# Substitutions in a nanobody against a Leeuwenhoekiella lipocalin-like protein

The target is a lipocalin-like domain-containing protein from Leeuwenhoekiella.

Target sequence: MLLTSNLNSCADQDLDDSVPAGEYSGTFEVTYPDGTTHDSPVTVTFEAGKTYSATGNEDRYPAGGSGTYTITDNQFKFSDENFWTAEFDWGLILNGNYAYTYKNKQLRLTKGGKDSATYTYTLNAE

Starting nanobody, numbered sequentially: QVQLVETGGGLVQPGGSLRLSCTASGFDDDNYYLTWYRQAPGKQRELVAVIKSTTGRTNYTDSVRGRFTISRDNTKNMVYLQMNSLKPEDTAVYYCNVDFLYSWGQGTQVTVSS

Backbone model:
Amino acid sequence: MLLTSNLNSCADQDLDDSVPAGEYSGTFEVTYPDGTTHDSPVTVTFEAGKTYSATGNEDRYPAGGSGTYTITDNQFKFSDENFWTAEFDWGLILNGNYAYTYKNKQLRLTKGGKDSATYTYTLNAE
Amino acid sequence: QVQLVETGGGLVQPGGSLRLSCTASGFDDDNYYLTWYRQAPGKQRELVAVIKSTTGRTNYTDSVRGRFTISRDNTKNMVYLQMNSLKPEDTAVYYCNVDFLYSWGQGTQVTVSS
């Protein structure tokens, strides 16, 4: 009947300055300042209503997450709504503000830097 | 550099109160979880309380719910843990952390004993 602007704008446009809703799959990687690295497969799903869900694994690389997101100020911003009770590096949760690029249906998300761990998602639209 | 420094621990009798402080500096992000953990001798570090920076939503482990309150002062980059009705089993070193930091500071000792 009526289409929302979210459904219409996300599904019909594949421009470099927009990231369509849908399922994205690829690799998560973390690098710690001591040089230790972990990587694993990951899936992140973006819904038309600006919600997201990311897979996690038993070893927490990544831990996953779900909630709402926005894309503003050249950043992909995730607001996780889960409660986390385990002792682990909470940077492994998909939450917070990531630098991003989107080109050729590949989304790259990067958070962290020189004095902290660096968290990277390299994802391809399904 | 991110720095988190815990203060406010001490010796208190059962039923007493303490207020812990965490000074947070060295980061620009405004979208994170800030947590208090504690570790008693011979035990694993356990979560105590969490606050989400963007919404102020809080949560607590069951053993402290209703006795402890986490709060944040946005103007001072300070996070607090108000601990009321303290019990001997609350004796531990208390640590704060943020969700993008992987290291721990010295913590602040809380001892509840008569």

All structures and binding changes here are computed predictions, not measurements.

## Step 1: D30P/T35K

The starting nanobody has no reliable placement on the target, so its contacts are unknown. What happens when its CDR1 loop takes a proline at D30 and a lysine at T35?

Result: The variant ranks lower and is dropped. Its placement is also uncertain, so contacts cannot explain why.

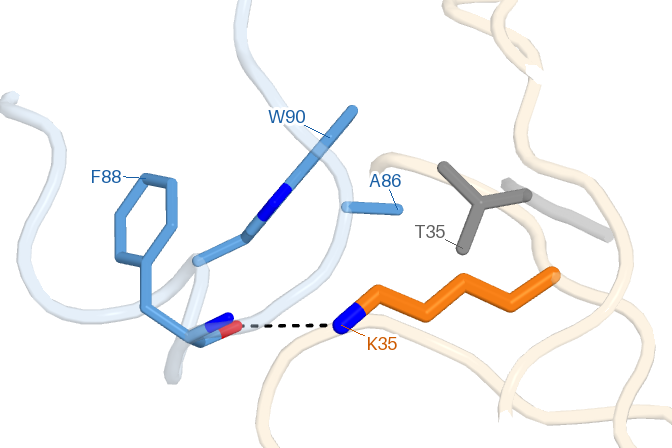
T35K near target A86, F88 and W90, with the old side chain gray, the new one orange and target residues blue. In every panel, a dashed line is a polar contact in that particular model; the text follows the consensus of the predictions, so the two can differ.

## Step 2: Y33F/K52D

What if the nanobody loses the hydroxyl of Y33 in CDR1 and reverses the charge of K52 in CDR2?

Result: The pair is expected to hurt, with no dependable pose to suggest a cause. The starting design stays.

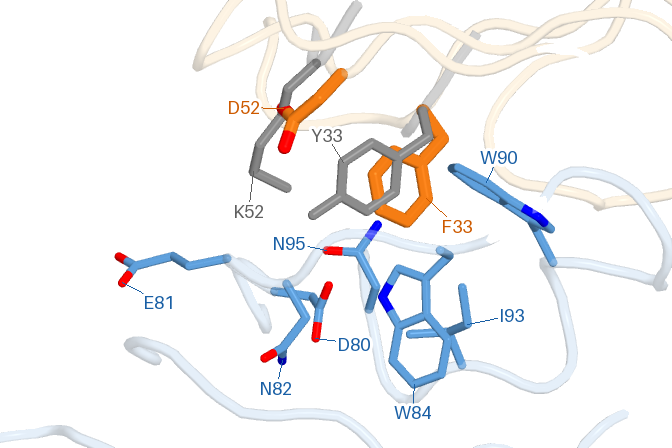
Y33F/K52D with target D80, E81, W84 and N95.

## Step 3: D29R/D99Y/F100Y

Binder D29 in CDR1 turns positive, while D99 and F100 in CDR3 become tyrosines. How does this less acidic design fare?

Result: It is predicted to bind more weakly and is set aside. Its contacts remain unresolved.

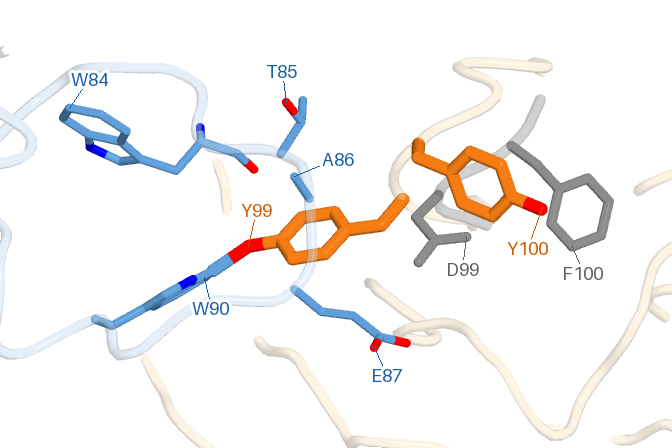
D99Y/F100Y near target W84, E87 and W90, with the old binder laid onto the new pose.

## Step 4: D99E/F100Y

What comes of lengthening the acid at binder D99 and adding a hydroxyl to F100?

Result: The ranking is essentially unchanged, and the pose still uncertain. Neither substitution is kept.

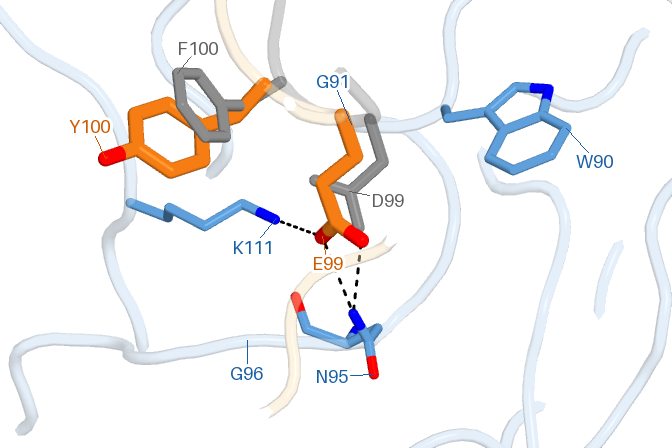
D99E/F100Y with target W90, N95 and K111.

## Step 5: Y32F/Y33R

In CDR1, Y32 loses its hydroxyl and Y33 trades its ring for a positive charge. What is the effect?

Result: The modelled interaction gets weaker, for reasons the uncertain structure leaves open. The start remains the best design so far.

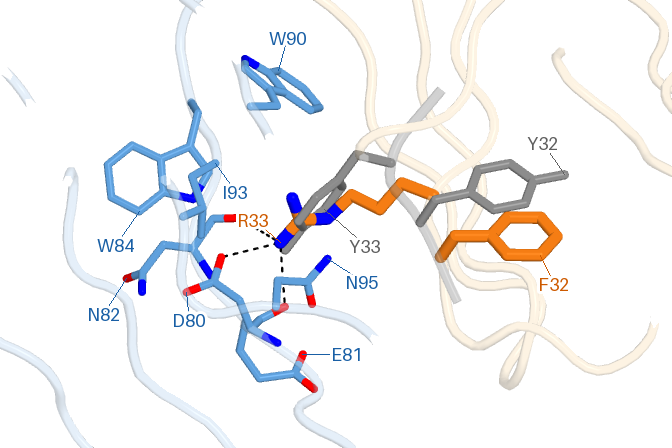
Y32F/Y33R with target D80, W84 and W90.

## Step 6: D30Y/Y32K/T35F

How does CDR1 respond to aromatic rings at D30 and T35 and a lysine at Y32?

Result: This design ranks lower and is discarded, again without trustworthy contacts.

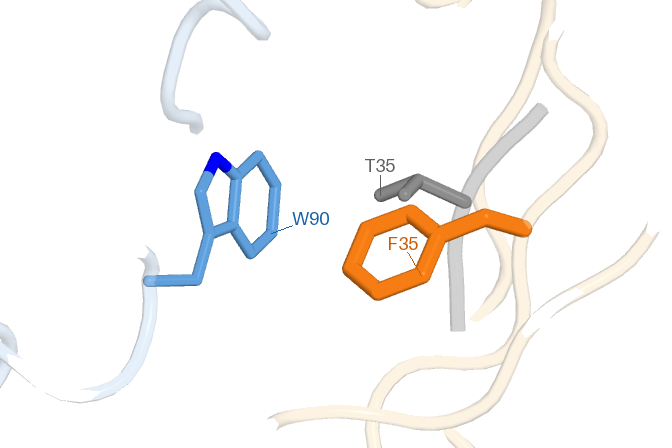
T35F beside target W90.

## Step 7: Y32N/T55S/R57K

Binder Y32 becomes a small amide, while in CDR2 T55 loses a methyl group and R57 becomes lysine. What follows?

Result: The nanobody is predicted to bind far more tightly and becomes the best design so far. It now has a credible pose, in which N32 only grazes target N95 and K114, and S55 and K57 make no consistent contact. These contacts do not explain the gain. Removing the bulky tyrosine may let CDR1 settle against the target, but no substitution can be credited alone.

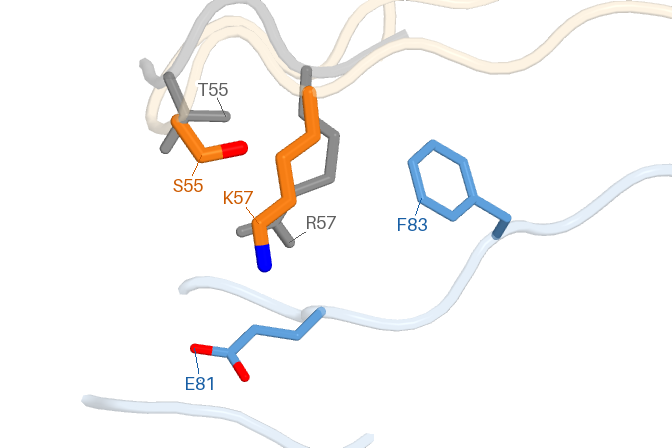
T55S/R57K with target E81 and F83.

## Step 8: N31D/G56S

Binder N31 in CDR1 rests against target G96 and hydrogen bonds to N97, to the F78 backbone and, through its own backbone, to N95. G56 in CDR2 has no lasting contact. What do aspartate and serine do here?

Result: The modelled interaction gets stronger, and both substitutions join the best design so far. D31 keeps the bond to target N95 and exchanges its other contacts for a hydrogen bond to S79, while binder S56 stays unengaged.

Next door, binder D30 gains packing against target G96 and N97 and a salt bridge to K111. Binder V2 and F27 leave target K114, and binder Y33 loses a bond to the target D80 backbone. A better seated D30 plausibly outweighs these losses, though the two substitutions are not tested separately.

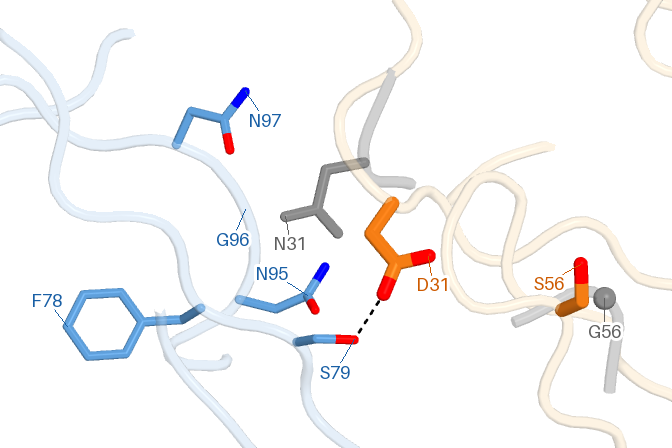
N31D/G56S with target F78, S79, N95, G96 and N97.

## Step 9: F27L/D30G/D31M

Binder D30 hydrogen bonds to target N97 and pairs with K111, while binder D31 bonds to S79 and N95. What if both acids go, and F27, uninvolved in CDR1, becomes leucine?

Result: The variant ranks far lower and is dropped. Its pose becomes uncertain, perhaps because glycine and methionine cannot replace the acids' polar side-chain contacts.

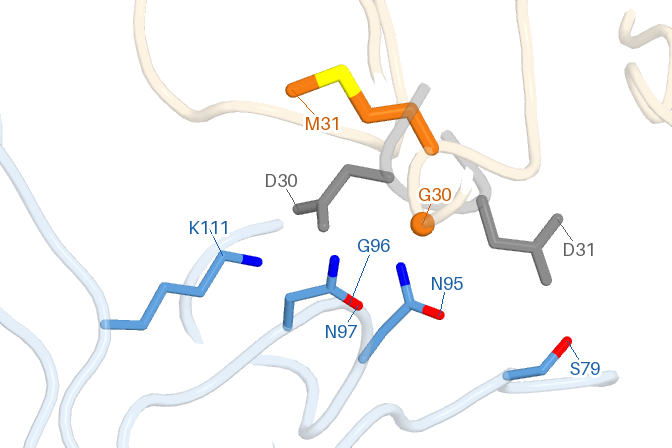
D30G/D31M with target S79, N95, N97 and K111.

## Step 10: N59L/F100W

N59 in CDR2 lies against target F83, and F100 in CDR3 against target E87, F88 and W90. How do leucine and tryptophan compare?

Result: Predicted binding is much weaker, so neither is kept. The pose shifts: L59 meets target F83 and T85, but W100 merely brushes D89. Binder D30 swaps its salt bridge from target K111 to K77, and binder Y33 leaves target I93. The larger ring may fit poorly, a cost that new contacts, such as binder Y37 against target E87, apparently fail to repay.

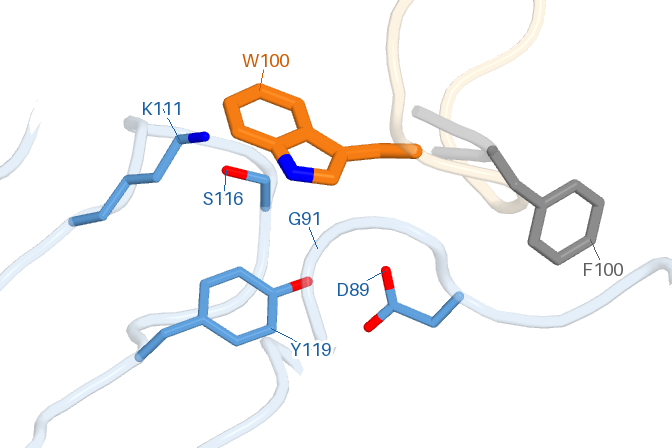
F100W near target D89, G91 and K111, with the old binder laid onto the new pose.

## Step 11: D30N/Y33V/V98D

Binder Y33 hydrogen bonds to target D80 and nestles among W84, W90, I93 and N95. What if it shrinks to valine, D30 loses its charge opposite target K111, and V98, with no regular contact in CDR3, turns acidic?

Result: The combination is expected to hurt greatly and is rejected. No reliable pose remains, possibly because both the ring packing and the salt bridge are removed.

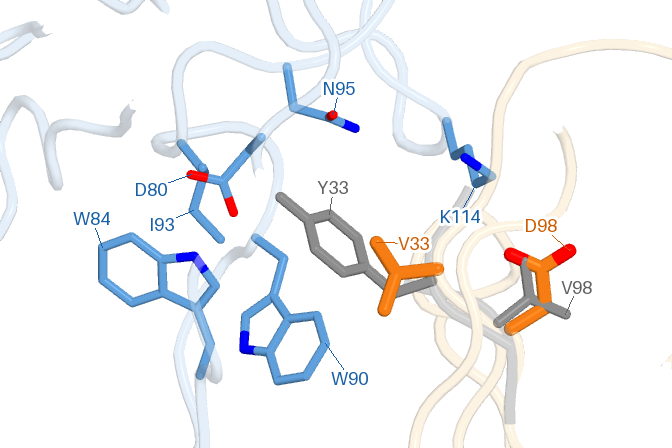
Y33V/V98D laid onto the earlier design's pose, with target D80, W84, W90 and K114.

## Step 12: D30R/Y33I/N59I

Binder D30, Y33 and N59 touch target K111, W90 and F83 respectively. What do an arginine and two isoleucines bring?

Result: The design ranks far lower, cannot be placed reliably and is dropped. Arginine may repel target K111, and isoleucine lacks tyrosine's flat face and hydroxyl.

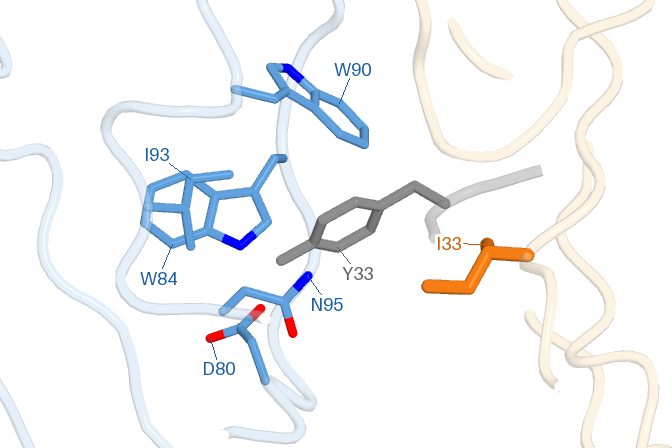
Y33I with target D80, W84, W90 and I93.

## Step 13: Y33P/T54S

What if proline replaces binder Y33 beside target W84 and W90, and serine replaces T54, which has no stable contact in CDR2?

Result: The modelled interaction gets much weaker, and the pair is discarded. The pose is unresolved. Proline is the likelier cause, since it removes the aromatic ring and constrains the backbone.

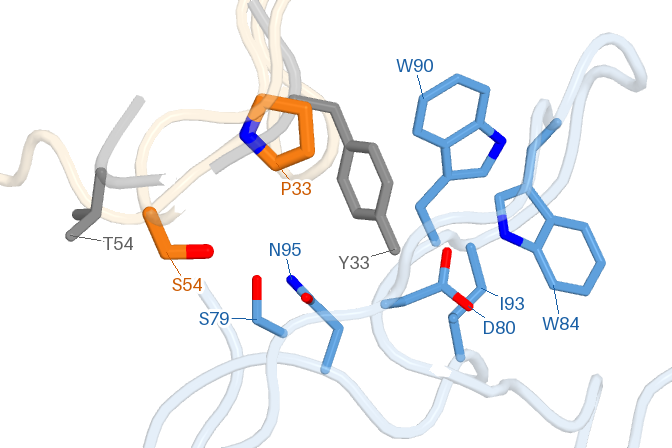
Y33P/T54S laid onto the earlier design's pose, with target S79, D80, W84 and W90.

## Step 14: D31N/Y33K/F100V

Binder D31, bonded to target S79, reverts to asparagine. Y33 and F100, both against target W90, become lysine and valine. How does this rank?

Result: It ranks far lower and is not kept. The placement is doubtful, plausibly because both rings around target W90 are gone.

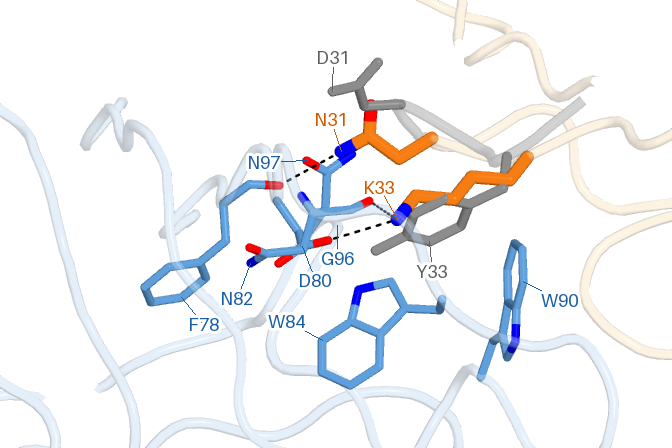
D31N/Y33K with target F78, D80, W90 and N97.

## Step 15: Y33K/D99E/F100R

Binder Y33 and F100 touch the target acids D80 and E87 respectively, while binder D99 skims W90. What happens when both rings become positive side chains and D99 lengthens?

Result: The variant is predicted to bind far more weakly and is dropped. No convincing pose emerges, suggesting that opposite charges do not make up for aromatic packing here.

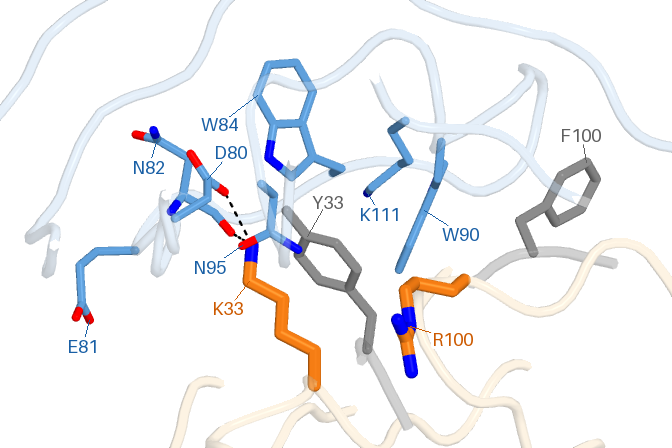
Y33K/F100R with target D80, E81, W84 and W90.

## Step 16: D30G/S55P/Y102N

Binder D30 engages target N97 and K111. S55 lightly touches target S79, as Y102 in CDR3 does target F88 and D89. What do glycine, proline and asparagine change?

Result: They are expected to hurt badly and are left out. The pose turns unreliable, perhaps through losing the D30 side chain, though altered loop shapes could contribute.

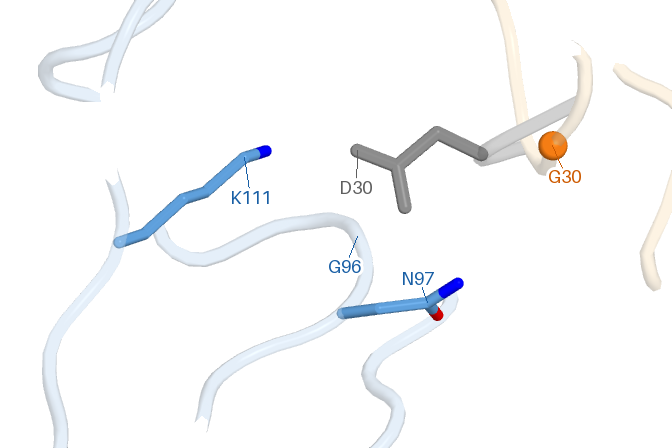
D30G laid onto the earlier design's pose, with target G96, N97 and K111.

## Step 17: D30G/Y33G/F100Y

Glycines replace binder D30 and Y33, partners of target K111 and D80, while binder F100 gains a hydroxyl near target F88. What is the outcome?

Result: Modelled binding weakens sharply, and the variant, with no clear pose, is rejected. Stripping two interface side chains could account for this, so little is learned about F100Y.

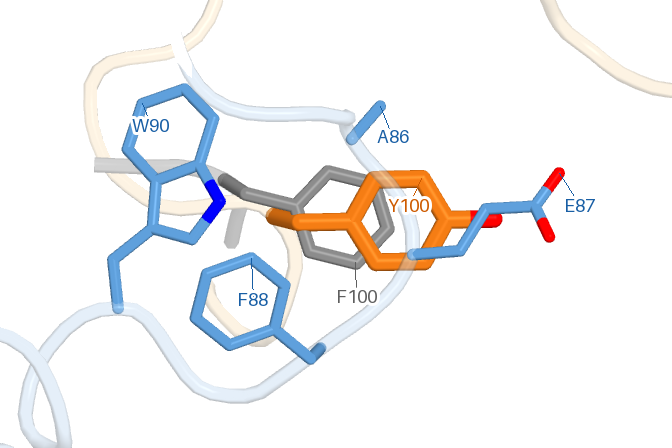
F100Y with target A86, E87, F88 and W90.

## Step 18: F27H/N59Y

Binder F27 has no persistent contact, and N59 sits against target F83. How do histidine and tyrosine fare?

Result: The pair ranks far lower and is dropped. The placement becomes uncertain: tyrosine may crowd target F83, or histidine may disturb the shape of CDR1.

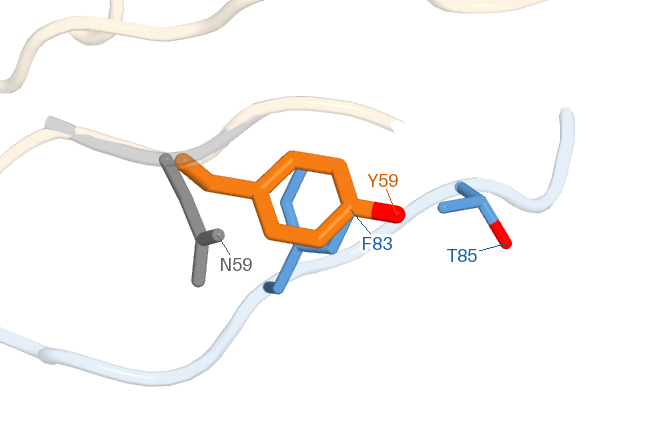
N59Y laid onto the earlier design's pose, with target F83 and T85.

## Step 19: D30M/Y33G/L101Y

Binder D30, paired with target K111, becomes methionine, and Y33, beside target W84 and W90, becomes glycine. With tyrosine also replacing the unengaged L101 in CDR3, what happens?

Result: Much weaker binding is predicted, and nothing is carried forward. The pose is ill defined, probably reflecting the missing acid and ring.

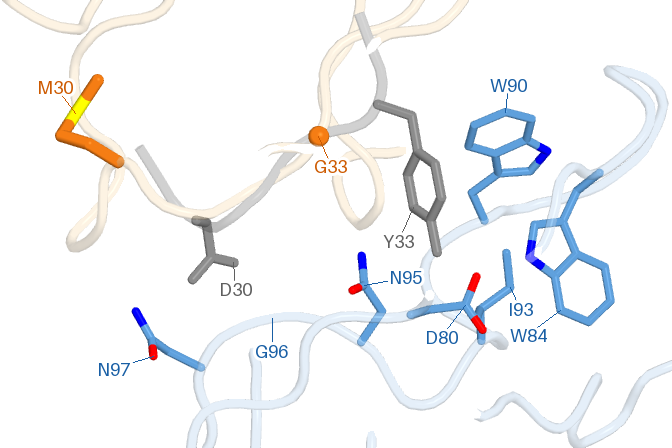
D30M/Y33G with target D80, W84, W90 and N97.

## The final design: N31D/Y32N/T55S/G56S/R57K

The overall best design combines steps 7 and 8. It ranks far higher than the start, with moderate confidence in its predicted interface.

Final sequence: QVQLVETGGGLVQPGGSLRLSCTASGFDDDDNYLTWYRQAPGKQRELVAVIKSTSSKTNYTDSVRGRFTISRDNTKNMVYLQMNSLKPEDTAVYYCNVDFLYSWGQGTQVTVSS

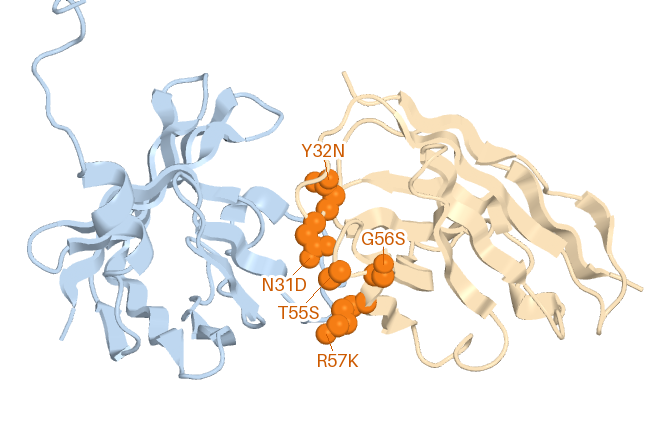
The final complex, with the target pale blue, the binder pale orange and side chains that differ from the start as orange spheres.

## What does this target want from a binder?

The predictions favor aromatic packing around target W90. Binder Y33 supplies a ring and a hydrogen bond to target D80, binder F100 lies against target E87, F88 and W90, and binder T35 also touches W90. Alongside, they favor acids in CDR1: D30 for target N97 and K111, and D31 for target S79 and N95. A small polar residue at binder position 32 accompanies the largest gain, though its role is not isolated.

Binder L47, V50 and N59 cover target F83. Positive side chains complete the interface, with framework R45 pairing with target E87, binder K57 pairing with target E81, and binder K52 hydrogen bonding to target N95 and the D80 backbone.

The predictions disfavor designs that remove the acid at binder position 30, replace Y33, put tryptophan, valine or arginine at 100, or place a hydrophobic or aromatic side chain at 59. Every step changes several residues, so these preferences are inferred from combinations.